Engineer: The target is a cold-shock protein from Acidimicrobiales.

Target sequence: METDALLDGVVTSWDDPRGLGEITAADGRTFALQCTDLADGSRTTEAGAAVTFGVRPGHRGRWQAVAVTRR

Starting nanobody, numbered sequentially: QVQLQESGGGLVQPGGSLRLSCSASGSNFSILALGWYRQALGKQRELVANIGSDGKAIYIDSVKGRFTISRDNAKNMVYLQMNSLKPEDTAVYFCNAKEPTPYGYVGGKQYWGQGTQVTVSS

A model of the two together, with the target as the first chain:
Amino acid sequence: METDALLDGVVTSWDDPRGLGEITAADGRTFALQCTDLADGSRTTEAGAAVTFGVRPGHRGRWQAVAVTRR
Amino acid sequence: QVQLQESGGGLVQPGGSLRLSCSASGSNFSILALGWYRQALGKQRELVANIGSDGKAIYIDSVKGRFTISRDNAKNMVYLQMNSLKPEDTAVYFCNAKEPTPYGYVGGKQYWGQGTQVTVSS
Repeated sequence: METDALLDGVVTSWDDPRGLGEITAADGRTFALQCTDLADGSRTTEAGAAVTFGVRPGHRGRWQAVAVTRR
Repeated sequence: QVQLQESGGGLVQPGGSLRLSCSASGSNFSILALGWYRQALGKQRELVANIGSDGKAIYIDSVKGRFTISRDNAKNMVYLQMNSLKPEDTAVYFCNAKEPTPYGYVGGKQYWGQGTQVTVSS
């Protein structure tokens, strides 16, 4: 999918043991972050990291970040 | 429903300090995630600082070490202490609050204040 819905955001929560966190976009929306969606394959990041990311629809009431790339 | 009102903006010289305040009404403040965003003329809005209900603060790199976000759950207030201000910090600053969901704050309802102008100029 050549989606052009890439967003800028900041990792606002990261639980390294679980590989789970949140990204908050410039408009305040918060998206789920999983370590497997980090584009560099590292499976780790940190709170405060500046990122670009795509969004995919998920469960009702939940949106997920995909292709998360450090800026 | 949460209503947010910012205060504390103004004109300040480079190197100066300001403290922004944001009062919240109408909801259980202690469970909200709170943040400050800014929008300079001709630029996109950006997150500046965020503080979760657990008190953990996150900052963008350009303000780290100069700005401090804090919350006072007893007074339903969130603050942004801005020290060592620079002309590039000139912007309208917006307070933001986010309701929790079963998934942290993902999909949480948001509330915004009307903004307060900060101008850093000699």

Analyst: Every structure, gain, loss and tie here is computed rather than measured.

Engineer: Which way is p.Asn50Tyr+p.Ile58Val predicted to shift affinity?

Analyst: Upward; affinity likely rises. In the binder's CDR2, position 50 still rests against target Thr12, and 58 against target Thr12 and Ala47. Binder Lys98 gains a hydrogen bond to target Thr30. The tyrosine ring may cover Thr12 better, but this variant cannot separate the mutations. Both enter the parent sequence.

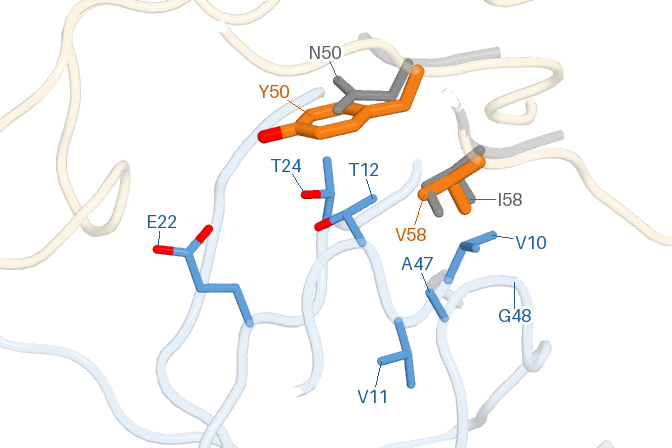
Mutations p.Asn50Tyr+p.Ile58Val near target Thr12 and Ala47, with old side chains gray, new ones orange and target residues blue. Throughout, dashed lines are the polar contacts of just the one model drawn; the discussion ignores those that don't recur across predictions.

Engineer: Could p.Lys98Thr+p.Gln110Tyr give a tighter hold?

Analyst: Yes, a tighter hold is predicted. In CDR3, Thr98 gives up lysine's hydrogen bonds to target Thr30 and the Gly28 backbone. Tyr110 loses glutamine's bond to the target's Asp27 backbone but lies against Gly28 and Arg29. In the binder's framework, Tyr37 leaves target Gly28 and bonds to the Ala25 backbone, while Ile60 reaches target Val10. Better packing may outweigh the lost bonds. Both mutations carry forward.

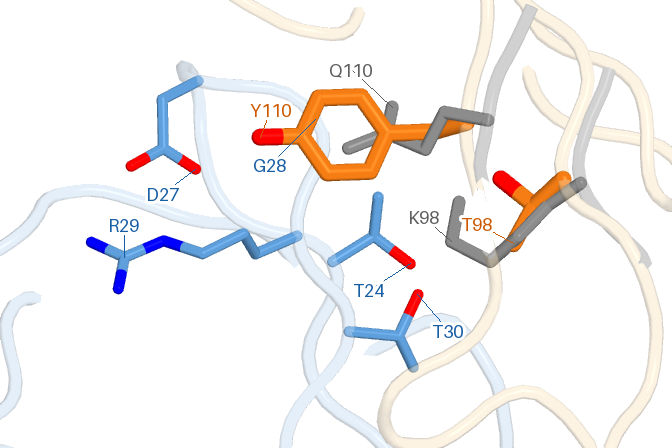
Mutations p.Lys98Thr+p.Gln110Tyr with target Asp27, Gly28, Arg29 and Thr30.

Engineer: Is p.Tyr50Asn+p.Tyr103Arg bad news for binding?

Analyst: Yes, predicted binding suffers badly. The variant removes the ring beside target Thr12 and the CDR3 tyrosine that hydrogen-bonds to target Arg62. No reliable complex emerges, so blame cannot be assigned.

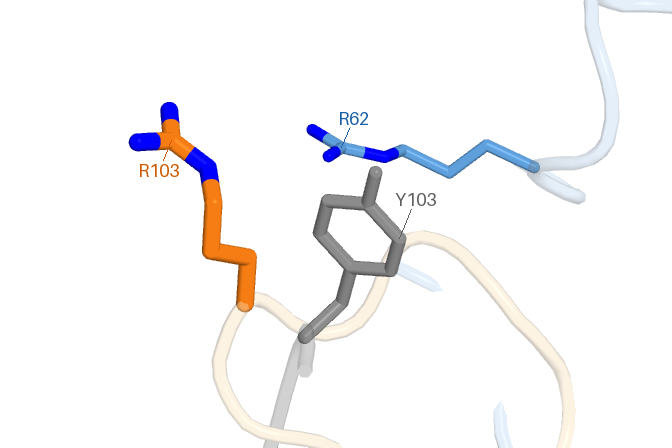
Mutation p.Tyr103Arg near target Arg62, overlaid on the parent's pose.

Engineer: True or false: p.Asn28Thr weakens the binder.

Analyst: False; predicted binding barely shifts. Neither residue at this CDR1 position makes lasting contact with the target. The parent sequence keeps Asn28.

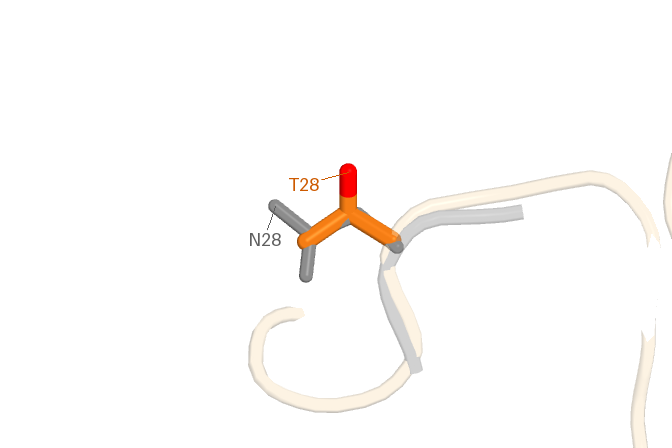
Mutation p.Asn28Thr, with no target residue close enough to draw.

Engineer: What is the impact of p.Tyr105Lys on binding strength?

Analyst: Computed strength falls sharply. In CDR3, Tyr105 lies against target Thr30 and hydrogen-bonds through its backbone to target Glu22. Lysine might seem suited to that acid, yet the placement becomes uncertain. A flexible chain probably cannot replace the ring's packing.

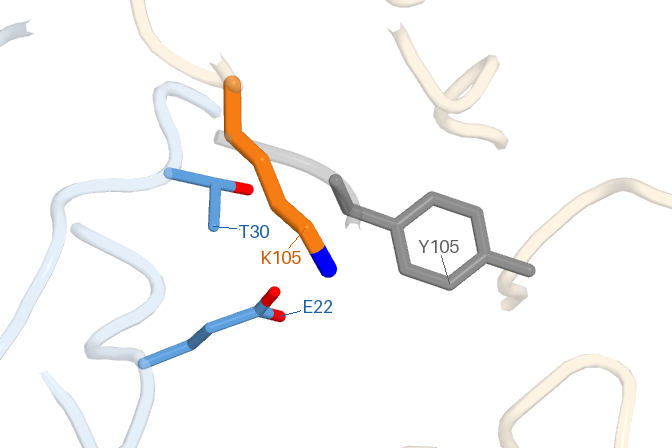
Mutation p.Tyr105Lys near target Glu22 and Thr30, overlaid on the parent's pose.

Engineer: In which direction does p.Tyr103Asn move affinity?

Analyst: Upward, by prediction. The binder loses its hydrogen bond and packing with target Arg62, and Asn103 only grazes target Glu22 and Ala32. However, binder Val106 now reaches target Trp63, so the smaller residue may let the loop settle better. Asn103 joins the parent sequence.

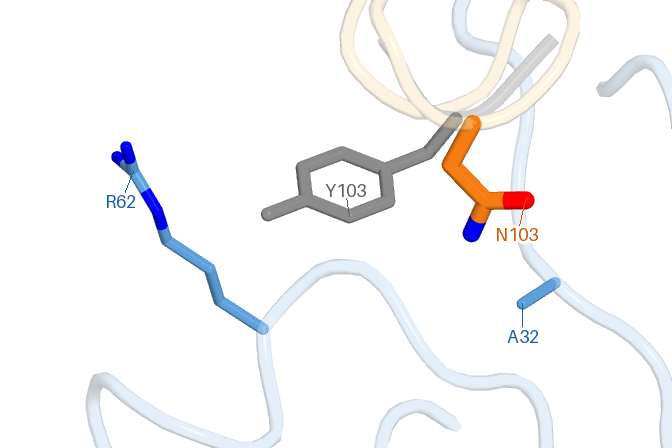
Mutation p.Tyr103Asn with target Ala32 and Arg62.

Engineer: Could p.Asn96Ser+p.Tyr105Asn tighten the hold?

Analyst: No, the modelled hold is much looser. At CDR3's base, Ser96 loses a faint contact with target Gly28. Asn105 keeps the backbone bond to target Glu22, adds another hydrogen bond to it, and still meets target Thr30. Those contacts don't explain the drop, though the missing ring is a suspect.

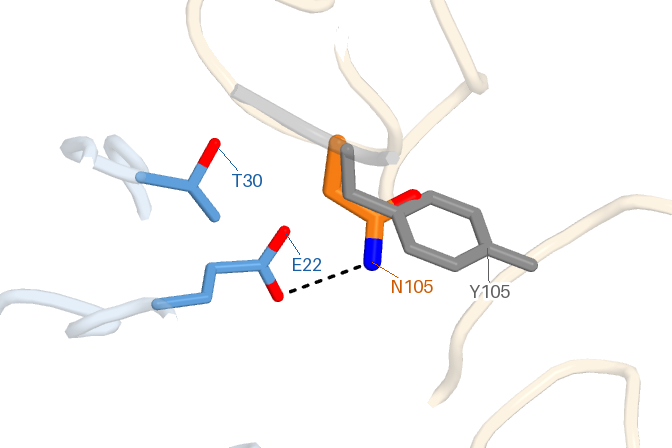
Mutation p.Tyr105Asn with target Glu22 and Thr30.

Engineer: Does p.Gly107Asp spell trouble for binding?

Analyst: Yes, predicted binding suffers greatly. This CDR3 position keeps its backbone-to-backbone hydrogen bond with target Thr30, but binder Val106 loses target Trp63. Adding a side chain probably disturbs the loop's close fit.

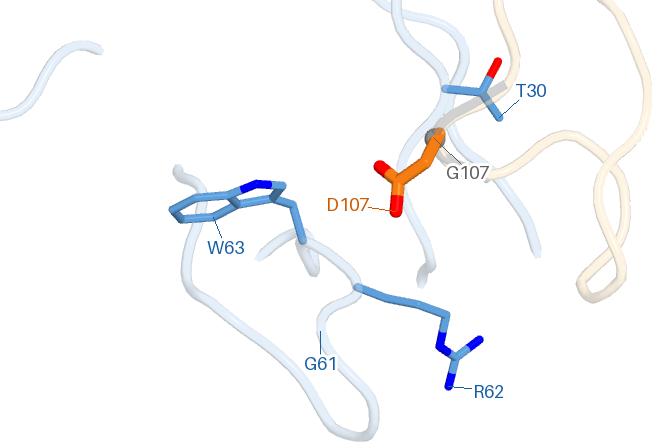
Mutation p.Gly107Asp with target Thr30, Arg62 and Trp63.

Engineer: True or false: p.Tyr50Asp+p.Tyr105Ala makes a weaker binder.

Analyst: True, it is predicted to be far weaker. The rings against target Thr12 and Thr30 both disappear, and no dependable arrangement is found. Either loss could be responsible.

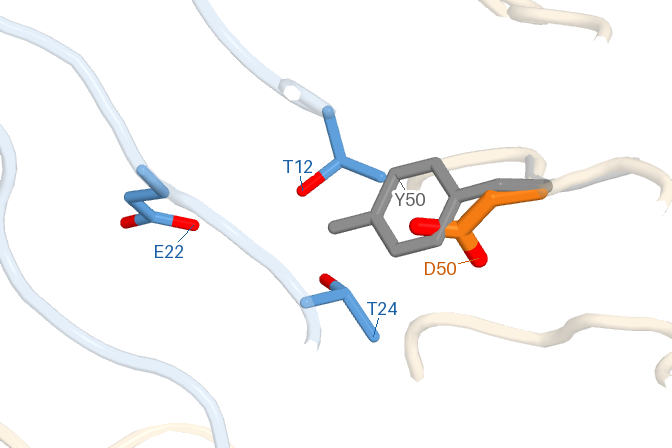
Mutation p.Tyr50Asp near target Thr12, Glu22 and Thr24, overlaid on the parent's pose.

Engineer: How does p.Val58Pro+p.Val106Ile affect binding strength?

Analyst: Expected strength drops steeply. Pro58 keeps target Ala47 but loses Thr12. Ile106 keeps target Glu22, Phe31 and Ala32 but loses Trp63, and binder Tyr105 slips off target Thr30. Proline may distort the backbone, or isoleucine may be too bulky.

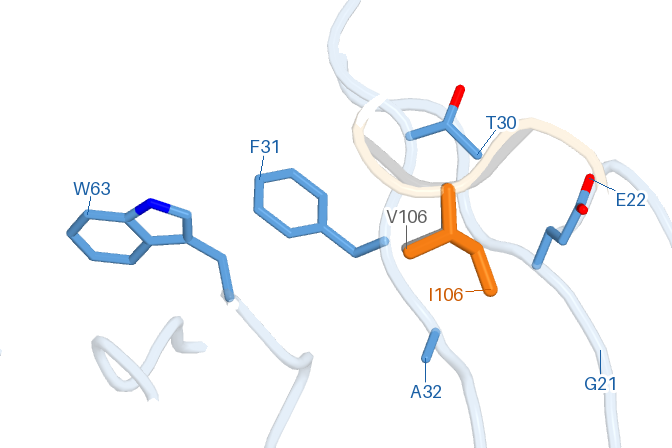
Mutation p.Val106Ile with target Glu22, Phe31, Ala32 and Trp63.

Engineer: Where does p.Asn96Ser+p.Tyr110Phe send affinity?

Analyst: Neither up nor down; it is likely about unchanged. Ser96 again lacks steady contact, while Phe110 preserves the packing on target Gly28 and Arg29 and adds Asp27. The hydroxyl seems dispensable. Since Ser96 is tolerated here, Asn105 probably caused that earlier pair's drop. The parent sequence stands.

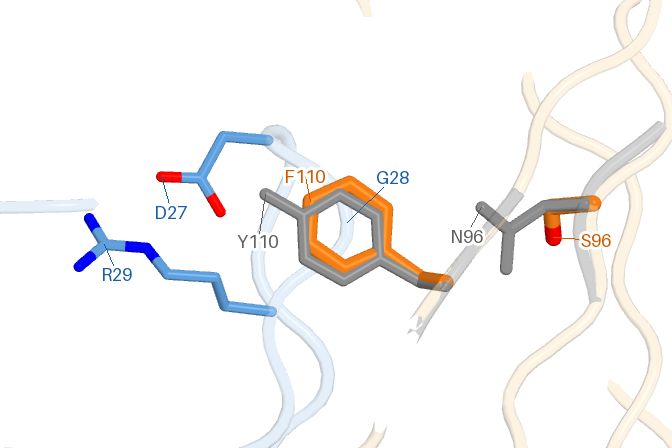
Mutations p.Asn96Ser+p.Tyr110Phe with target Asp27, Gly28 and Arg29.

Engineer: Might p.Gly107Met give a firmer hold?

Analyst: No, a looser one is predicted, though the fall is smaller than with aspartate. Met107 keeps the backbone bond to target Thr30 and touches target Arg62 and Trp63, but binder Val106 again loses Trp63. The new packing may only partly repay that disruption.

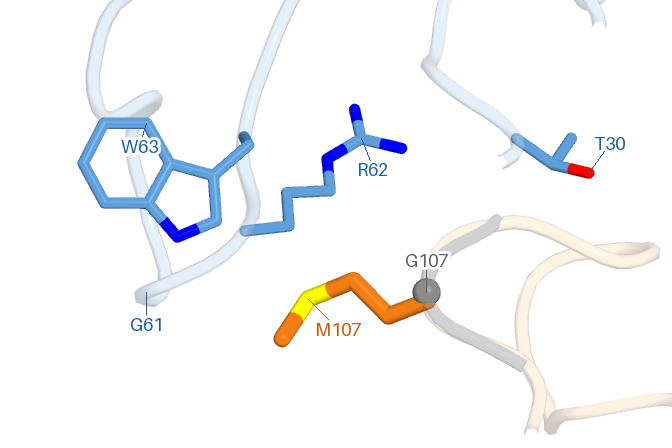
Mutation p.Gly107Met with target Thr30, Arg62 and Trp63.

Engineer: Is p.Tyr50Thr+p.Tyr105Lys bad news?

Analyst: Yes, computed binding suffers severely. The rings at target Thr12 and Thr30 are gone, and the binder has no convincing placement. Lys105 does this alone, so threonine's effect stays unknown.

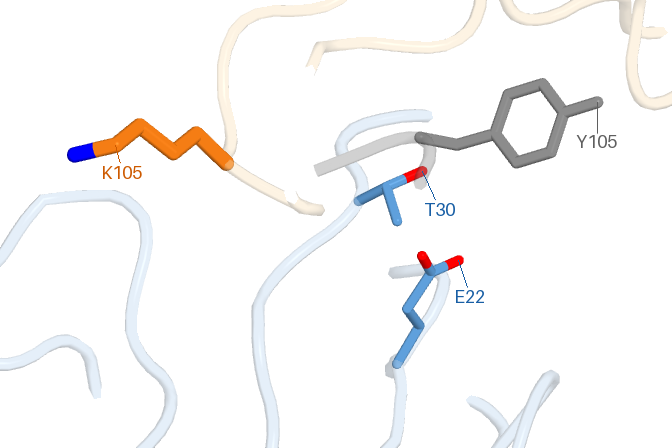
Mutation p.Tyr105Lys beside target Glu22 and Thr30, overlaid on the parent's pose.

Engineer: True or false: p.Tyr50Asn alone weakens binding.

Analyst: True, predicted binding is far weaker. Asn50 still touches target Thr12, but binder Val106 loses target Trp63. This isolates Tyr50's value, and suggests its broad ring helps seat the binder in a way a small amide cannot.

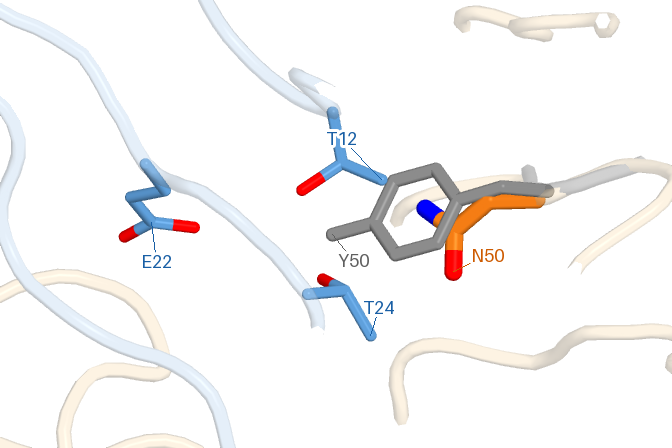
Mutation p.Tyr50Asn with target Thr12, Glu22 and Thr24.

Engineer: What does p.Tyr50Asp+p.Val58Ile do to binding strength?

Analyst: Modelled strength decreases greatly, with no trustworthy complex. Isoleucine already fits against target Thr12 and Ala47 in the starting design, so suspicion falls on Asp50, which removes the ring and puts negative charge near target Glu22.

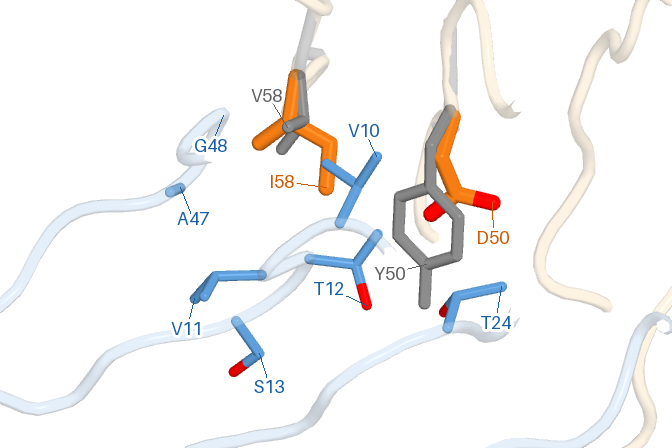
Mutations p.Tyr50Asp+p.Val58Ile near target Thr12 and Ala47, overlaid on the parent's pose.

Engineer: Which way does p.Gly107Ser+p.Tyr110Gln push affinity?

Analyst: Downward; it likely drops a long way, and the binder's position becomes uncertain. Serine adds a side chain where the backbone meets target Thr30, and glutamine removes the ring from target Gly28 and Arg29. Both may contribute.

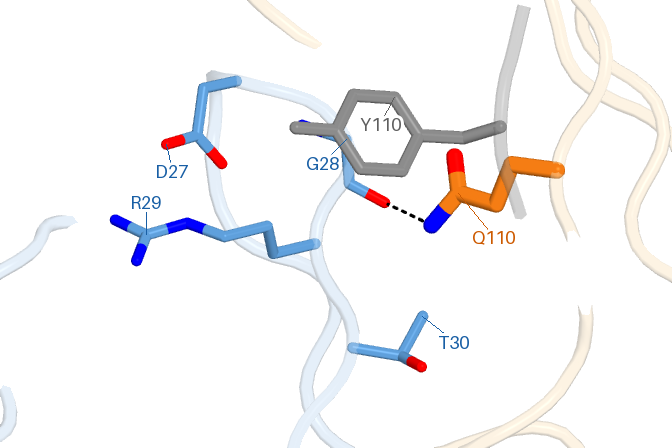
Mutation p.Tyr110Gln with target Asp27, Gly28, Arg29 and Thr30.

Engineer: Could p.Gly107Arg strengthen the hold?

Analyst: No, the expected hold is much looser, with no reliable docking. Arginine probably crowds the backbone pairing with target Thr30, and target Arg62 may repel it. With acidic and nonpolar replacements also worse, space or backbone shape looks like the shared problem.

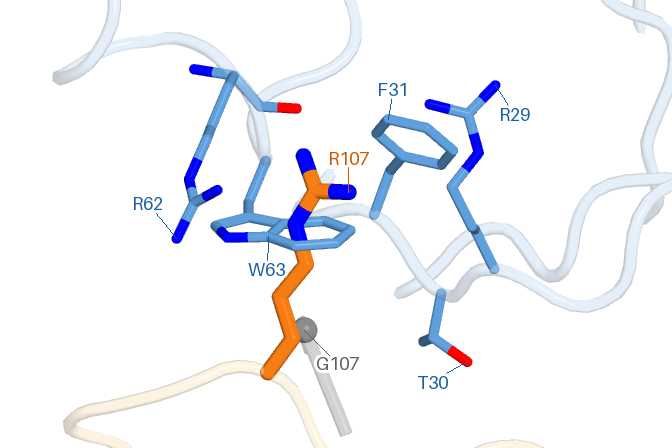
Mutation p.Gly107Arg near target Thr30, Arg62 and Trp63, overlaid on the parent's pose.

Engineer: Is p.Tyr110Arg bad for binding?

Analyst: Yes, predicted binding suffers heavily. Arg110 still meets target Gly28 and Arg29, but the framework contacts change. Binder Tyr37 trades its bond to target Ala25 for contact with Gly28, while binder Leu47 and Ile60 lose target Thr24 and Val10, respectively. The ring at 110 may help hold the framework in place.

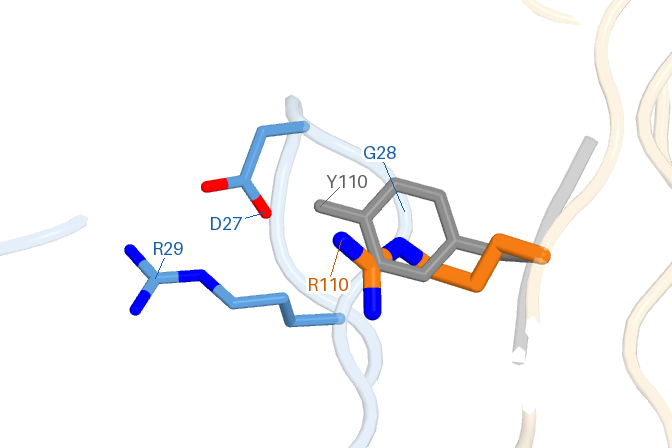
Mutation p.Tyr110Arg with target Asp27, Gly28 and Arg29.

Engineer: True or false: p.Tyr105Arg+p.Tyr110Trp makes the binder weaker.

Analyst: True, far weaker by prediction, and no credible complex forms. Arginine replaces the ring against target Thr30, while tryptophan enlarges the one against target Gly28 and Arg29. Other replacements at 105 also fare poorly, so tryptophan cannot be judged.

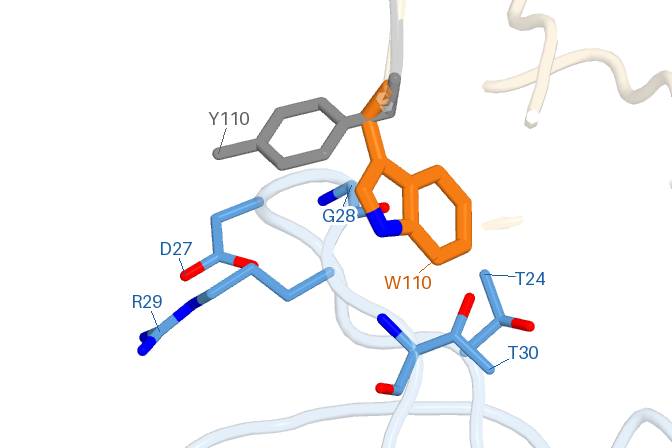
Mutation p.Tyr110Trp near target Asp27, Gly28 and Arg29, overlaid on the parent's pose.

Engineer: Which design comes out best?

Analyst: The one carrying p.Asn50Tyr+p.Ile58Val+p.Lys98Thr+p.Tyr103Asn+p.Gln110Tyr. It is predicted to bind far better than the start, with a confidently modelled interface.

Final sequence: QVQLQESGGGLVQPGGSLRLSCSASGSNFSILALGWYRQALGKQRELVAYIGSDGKAVYIDSVKGRFTISRDNAKNMVYLQMNSLKPEDTAVYFCNATEPTPNGYVGGKYYWGQGTQVTVSS

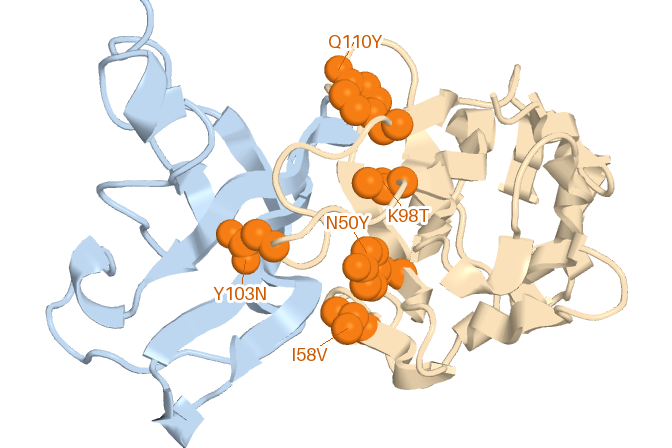
The final complex, with target pale blue, binder pale orange and side chains that differ from the start as orange spheres.

Engineer: What does this target want from a binder?

Analyst: The predictions favor aromatic rings at three binder positions: Tyr50 against target Thr12, Tyr105 against target Thr30, and tyrosine or phenylalanine at 110 over target Gly28 and Arg29. They favor glycine at 107, pairing with the target's Thr30 backbone, and asparagine over tyrosine at 103, which lets binder Val106 reach target Trp63.

Binder Val58 supplies compact packing at target Thr12 and Ala47, though its individual benefit, like Thr98's, is unresolved. The framework contributes too: Leu47 and Ile60 cover target Val10, Tyr37 bonds to the target's Ala25 backbone, and Trp112 rests on target Asp27 and Gly28.

The predictions disfavor trading those three rings for small or charged residues, adding a side chain at 107, and combining Pro58 with Ile106. Preserving the close fit appears to matter more than adding a hydrogen bond or an opposite charge.